# A minibinder on the surface of a ProP effector

The target is a ProP effector from Ectothiorhodospiraceae. The surface covered by its 72-residue minibinder is largely helical, with arginine and lysine side chains set among aromatic rings.

Target sequence: MATSETQKRQRAERTRAFLDQLMEQFPACFTRDREQIRPLAIGIQKSLRDALARNPETEETPGWLVRQALALYTRSPAYLDATIARRNRIHLDGSDAGEVSDEAVRYAQERRDEQKKRRAAKRKQHAKAAKPRKPSAEERKQQKLEALARKFNA

Starting binder sequence: SIDLEDLSAEEIGDLGPLIFQLYRKLVGSRAEELSRDEKIRILEEAAKKLGFTGTRTIFEDIYDEYSDALDQ

In silico complex, binder last:
């Protein structure tokens, strides 16, 4: 599902800029420093929306942009590694938000392993100079859907 | 079912696009015939089929993230 390629690029640029803004506005919580990064608190999306709504400069921030910035942040290798290392979660104000669950660690490990497998497969494809069949966008989404449904529907 | 508000940001981030993809299959070619409210209710139904519930606000946000509509 897509708008034009121009619209996708513009939204991605807007998302990256907004994440930079979050690093400036909430530096106790958001960081690019691998040594400091911590998993976010459960409920952080609501906390963040509420904080943005209270500030006149950010009160009209669209909810989709908050969602995309958090997705971008939480998909990074540094973030996943912090979860696997069981660093405690962090609230928007920098206070401790408790431990990550065993399920969260397992989920993060699976995501990290998938990243490494895709990277290794890409290196083999480039080394062979062949054009092997890539999984379609639908196949990737279906695989994620099945994994998430299995994890949370039991 | 699982409440989306009880999930981590990383889980919600992965799940949103999957819910939207199922929504698109349920709507099919009827999108022009449906109001925004009807579309968001179908999106909620898609989440329910996957075992998830949530507030109207979270489904509005998912819809606005992936719909073809430009920022308003």

All structures and binding effects described here come from computation, not measurement.

In the starting model, the binder's first helix presents E10 to target Y79 and R89, and D14 to target Y107, R111 and K144. Its third helix presents D61, D64 and E65 to a patch that includes target R11, R49, W64 and R67. Several hydrophobic binder residues rest against the target's C-terminal segment. Each candidate is built from, and compared with, the best design so far, called the parent.

## F52W and E65M

Once F52W and E65M are in the sequence, predicted affinity is far lower. In the parent, binder loop residue F52 rests on target F152, while binder E65 forms a salt bridge with target R67. The candidate enlarges the ring and removes the charge, and it yields no reliable complex. This pair alone cannot show which replacement is responsible, and neither is kept.

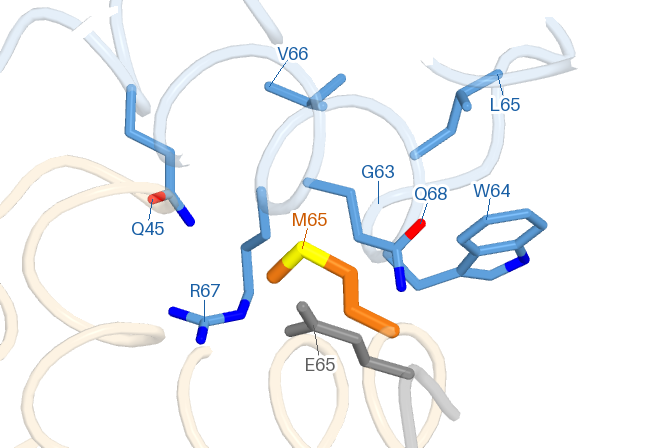
E65M laid onto the parent's pose near target W64, R67 and Q68, with the old side chain gray, the new one orange and target residues blue. Here and below, any dashes link polar atoms that lie close in one sampled model; only those that persist from model to model count as bonds in the text.

## E11Q and E65M

Carrying E11Q and E65M, the binder roughly matches the parent in predicted binding. Binder position 11 trades a salt bridge with target K151 for contact with target Y107. Binder M65 keeps the backbone hydrogen bond to target R11 and still lies against W64, R67 and Q68. Its salt bridge is gone, but binder D61 now pairs with target R67, perhaps compensating. Since methionine is tolerated here, F52W becomes the likelier cause of the previous loss. The parent stays.

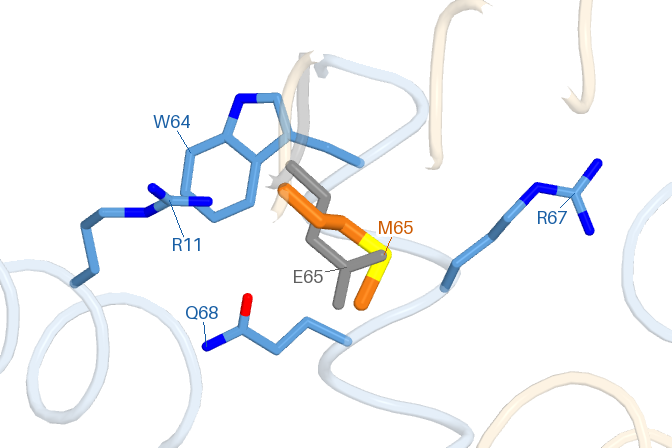
E65M beside target R11, W64, R67 and Q68.

## E11K and L70K

With E11K and L70K in place, the candidate is predicted to outbind the parent. Reversing the charge at binder position 11 exchanges the salt bridge to target K151 for one to target E103, and the lysine also lies against target Y107. Binder loop residue L70 only grazes target Q7, and its replacement finds no lasting partner. The new ion pair is a plausible source of the gain, although neither replacement is tested alone. Both are carried forward.

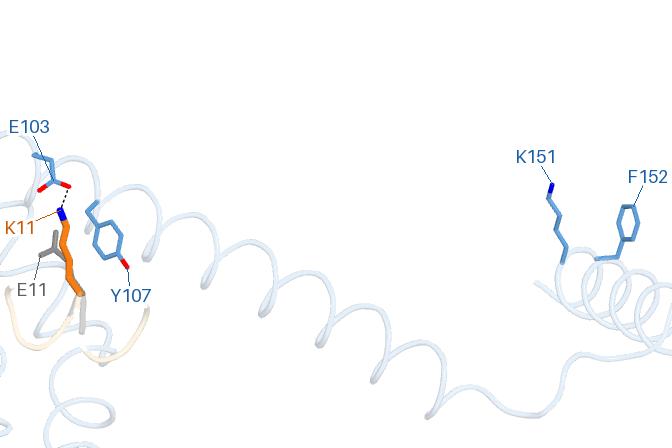
E11K with target E103, Y107, K151 and F152.

## S8I

In the calculations, S8I appears to compromise binding severely. Binder S8 sits in the loop just before the first helix, at the fringe of target I42 and R89. With isoleucine there, no dependable binding mode emerges. Serine often caps the start of a helix, so the branched hydrocarbon may remove that support or crowd the interface. The parent keeps serine.

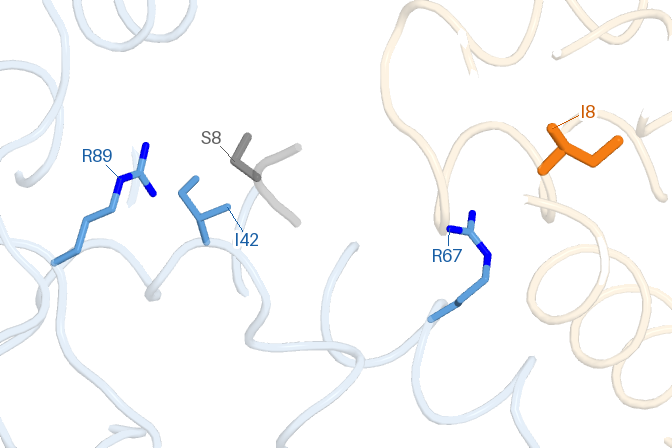
S8I laid onto the parent's pose near target I42, R67 and R89.

## L7M and A9M

The candidate with L7M and A9M is modelled as a worse binder than the parent. Binder loop residue L7 brushes target I42 and G43, and methionine brushes only I42. In the first helix, binder A9 lightly touches target I44 and T74, whereas M9 presses against target L40, I44 and L70 and makes a backbone hydrogen bond to T74. The binder also shifts, suggesting that the added bulk is accommodated at a cost to the overall fit. The two effects cannot be separated, and both replacements are dropped.

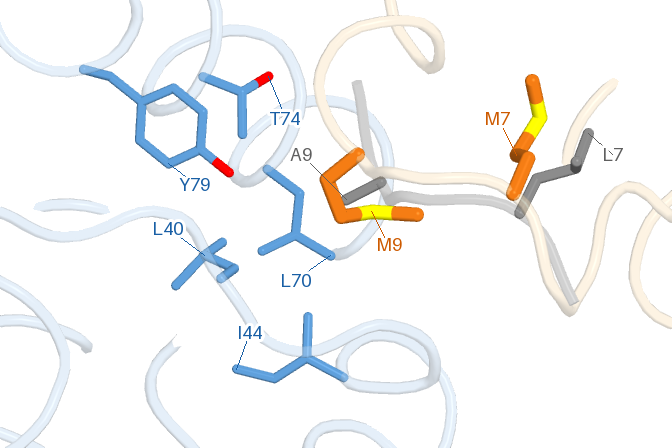
A9M and L7M with target L40, I44, L70, T74 and Y79.

## E65R

The E65R candidate is expected to be a far weaker binder than the parent. Binder E65 lies against target W64, R67 and Q68, pairing its carboxylate with R67. Arginine would set one positive charge against another, which may explain why no convincing complex is found. Glutamate stays.

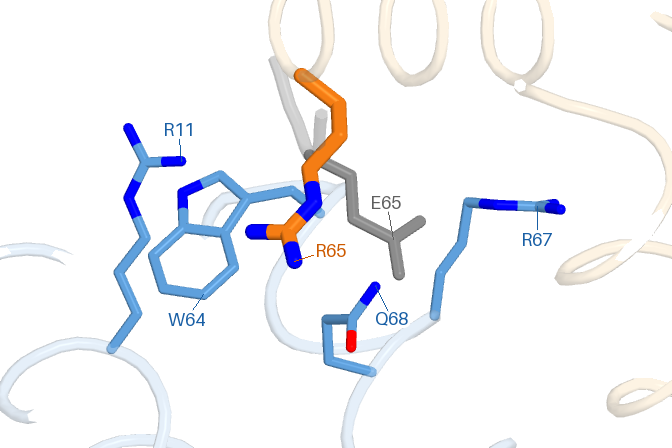
E65R with target R11, W64, R67 and Q68.

## E65K

Once E65K is introduced, computed affinity falls sharply. Lysine likewise cannot replace the salt bridge to target R67, and the binder has no well-defined placement. Given that neutral methionine is tolerated alongside E11Q, gaining a positive charge here seems more damaging than losing a negative one. The parent is unchanged.

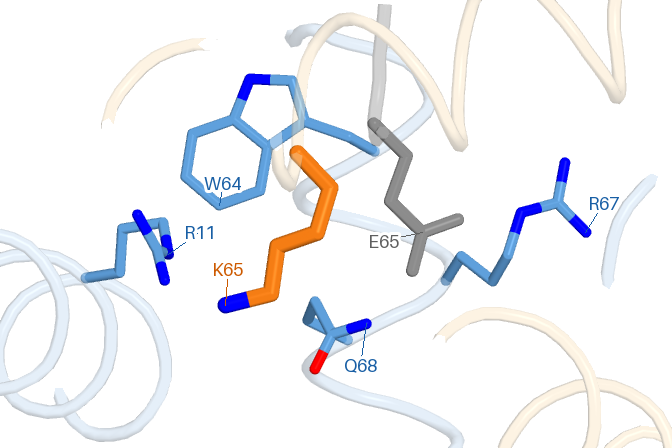
E65K with target R11, W64, R67 and Q68.

## E10D and D61M

Carrying E10D and D61M, the binder falls far short of the parent in predicted binding. Binder E10 touches target T74, hydrogen-bonds to Y79 and pairs with R89, while binder D61 pairs with target R49. Aspartate shortens the first side chain by one carbon, and methionine removes the charge of the second. Either could account for the lack of a reliable complex, and neither is retained.

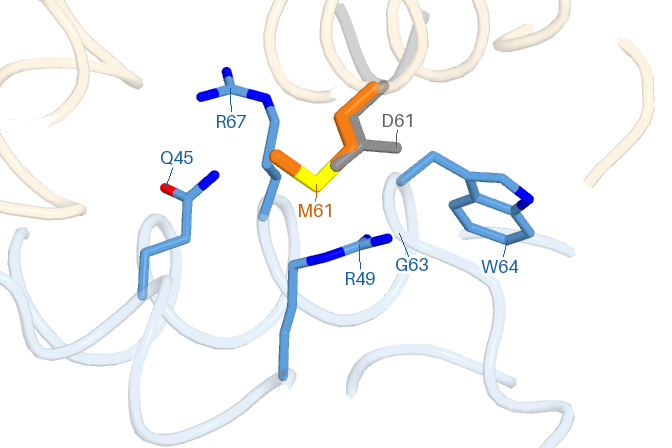
D61M laid onto the parent's pose near target R49, G63 and R67.

## L50S and D61E

With L50S and D61E in place, the candidate is predicted to underperform the parent by a wide margin. Binder E61 preserves the salt bridge to target R49 and the contacts with G63 and R67. Binder position 50, in the second helix, has no persistent target contact before or after. The contacts therefore do not explain the loss. Serine might weaken the binder's own core, or the longer acid might fit less comfortably. Both are discarded.

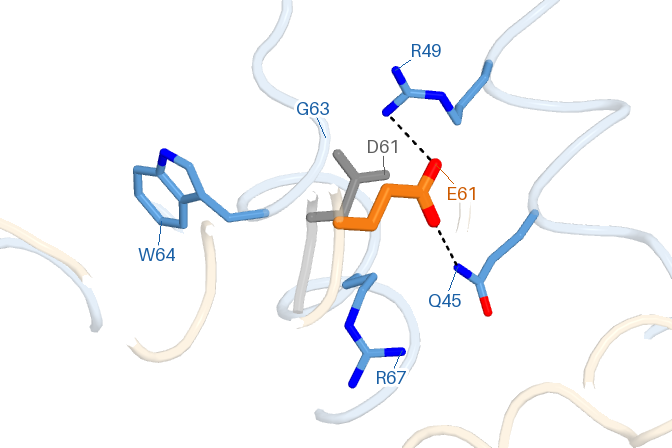
D61E beside target R49, G63 and R67.

## G13D

As modelled, G13D appears to impair binding greatly. Binder G13, in the first helix, only skims target R67. Aspartate contacts target A71 and forms a salt bridge with R75, but the binder moves on the surface. Glycine may permit a close approach that is worth more than the extra ion pair, and it remains in the parent.

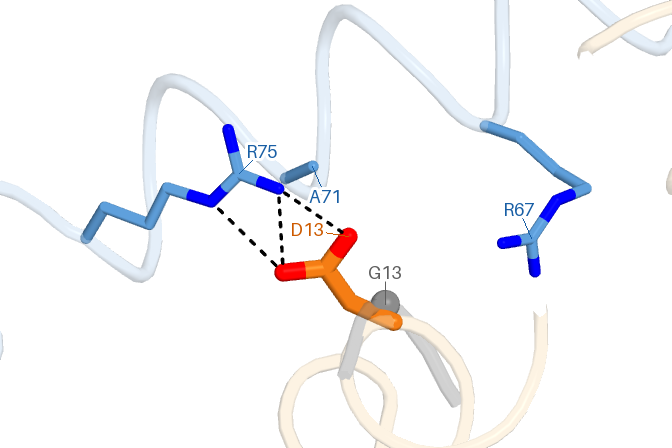
G13D with target R67, A71 and R75.

## Y66H

Against this target, the Y66H candidate is computed to be a better binder than the parent. Binder Y66, in the third helix, has only marginal contact with target R67, and histidine makes no lasting target contact. The binder repositions so that its I12 takes over from its I62 against target R67. The benefit is probably indirect, with the smaller ring perhaps letting the helices settle differently. Y66H joins E11K and L70K in the parent.

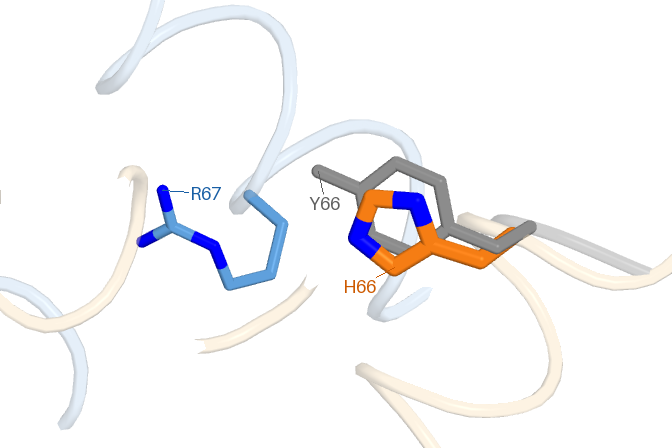
Y66H near target R67.

## S8W

The S8W candidate is a far weaker predicted binder than the parent. A large indole replaces the small hydroxyl side chain that skirts target I42 and R89, and no trustworthy complex results. As with isoleucine, crowding or loss of a helix cap could be responsible. Serine is retained.

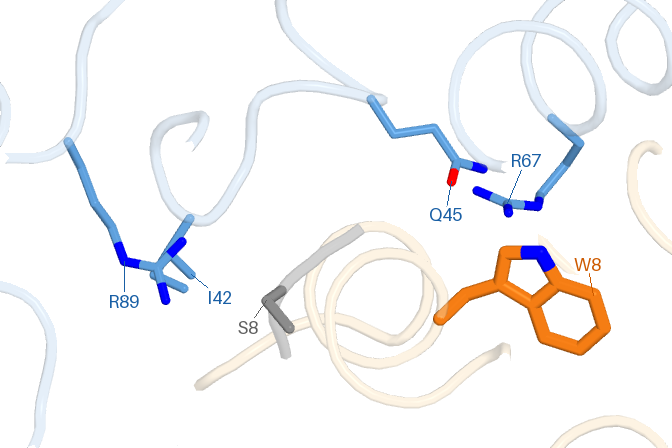
S8W laid onto the parent's pose near target I42, Q45, R67 and R89.

## E5V

Once E5V is in the sequence, expected affinity is much lower. Binder loop residue E5 lies at the edge of target I42, G43 and K46, whereas valine meets target E103 in a shifted complex. Binder L18 and T57 gain contacts with target A149 and K46, respectively. However, binder A9 leaves target L70, and binder D64 loses both target W64 and its backbone hydrogen bond to R11. The glutamate may help orient the binder on this basic surface, and it stays.

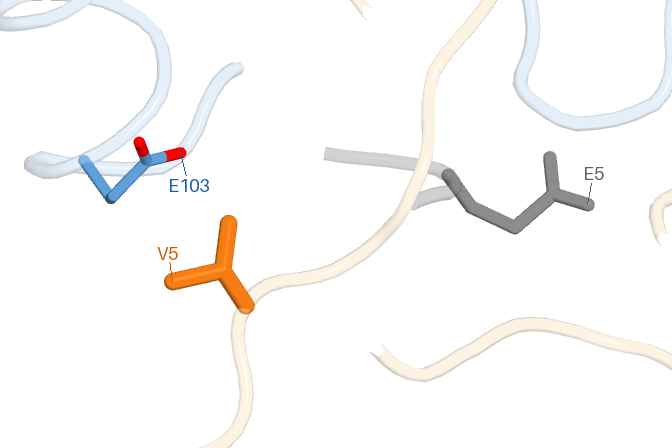
E5V beside target E103, with the parent laid onto the new pose.

## E10K

Carrying E10K, the binder is predicted to trail the parent by a long way. Binder E10 hydrogen-bonds to target Y79 and forms a salt bridge with R89. Lysine would probably be repelled by that arginine, and the candidate cannot be placed with confidence. It is not carried forward.

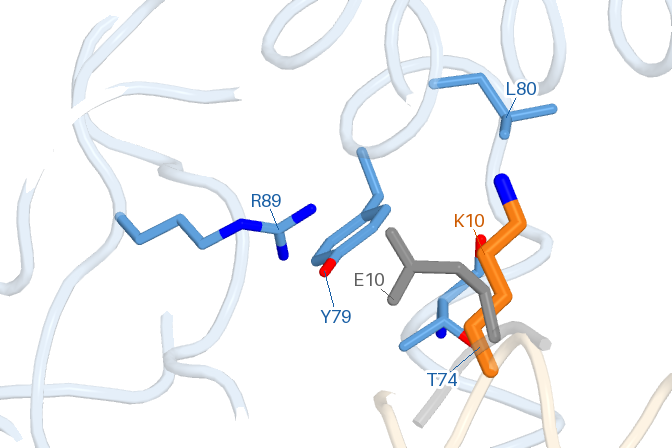
E10K laid onto the parent's pose near target T74, Y79 and R89.

## I2V and E44Q

With I2V and E44Q in place, the candidate appears about equal to the parent in modelled binding. By this stage, neither binder I2 in the opening loop nor binder E44 in the second helix is in steady contact with the target, and the same holds for their replacements. Conservative changes away from the interface plausibly matter little. The parent stands.

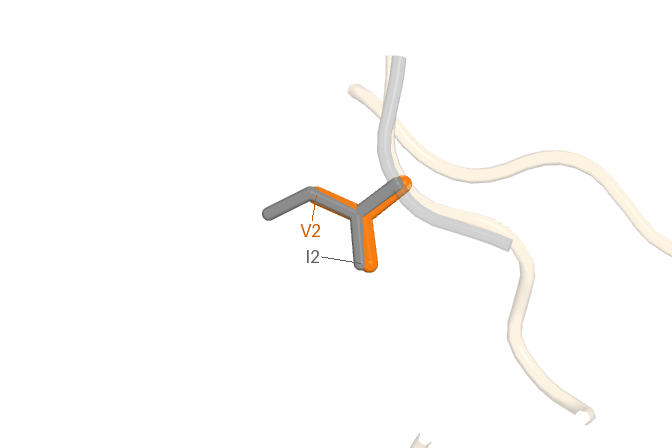
I2V, with no target residue close enough to be drawn.

## E10P

By prediction, E10P compromises binding heavily. Proline cannot reproduce the glutamate's bonds to target Y79 and R89, and no credible complex is obtained. It may also alter the start of the first helix, although losing a well-placed carboxylate would fit all three replacements tried here. Glutamate is kept.

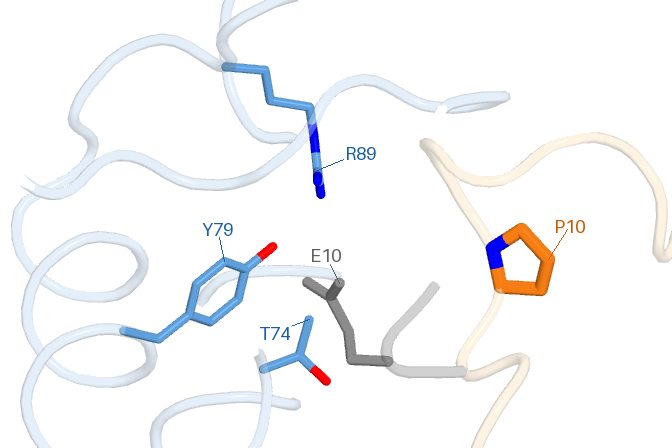
E10P laid onto the parent's pose near target T74, Y79 and R89.

## The resulting design and the target's preferences

The best design carries E11K, Y66H and L70K. It is predicted to bind far better than the starting design, through a confidently modelled interface that no longer includes the target's C-terminal segment.

Final binder sequence: SIDLEDLSAEKIGDLGPLIFQLYRKLVGSRAEELSRDEKIRILEEAAKKLGFTGTRTIFEDIYDEHSDAKDQ

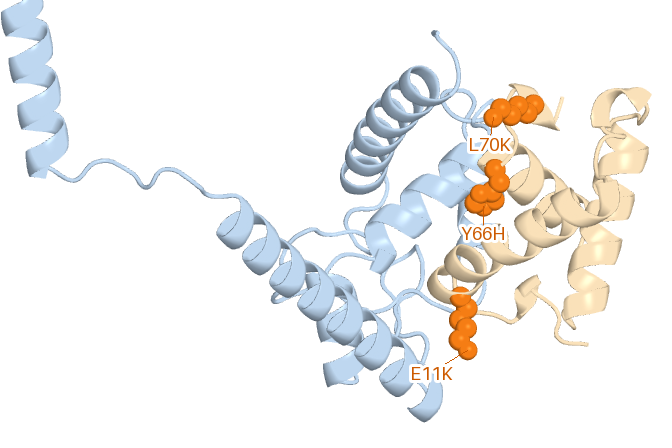
The final complex, with the target pale blue, the binder pale orange and side chains that differ from the start as orange spheres.

The predictions favor charged side chains on two helices, matched to their local partners. On the first helix, binder E10 meets target Y79 and R89, and binder D14 meets target Y107 and R111. Between them, lysine appears to suit binder position 11, which reaches the acidic target E103. Binder A9 and I12 add nonpolar contact with target L70 and R67, respectively.

On the third helix, binder D61 pairs with target R49, binder E65 pairs with target R67 and hydrogen-bonds to Q68, and binder D64 and E65 both engage target R11 and W64. Histidine is favored over tyrosine at binder position 66, apparently indirectly.

Within the binder, the predictions argue against positive charge at positions 10 and 65, bulky hydrophobic residues at 8, valine at 5 and aspartate at 13. They favor keeping E5, S8 and G13 despite their light contact with the target, since a new contact does not by itself make a better predicted fit.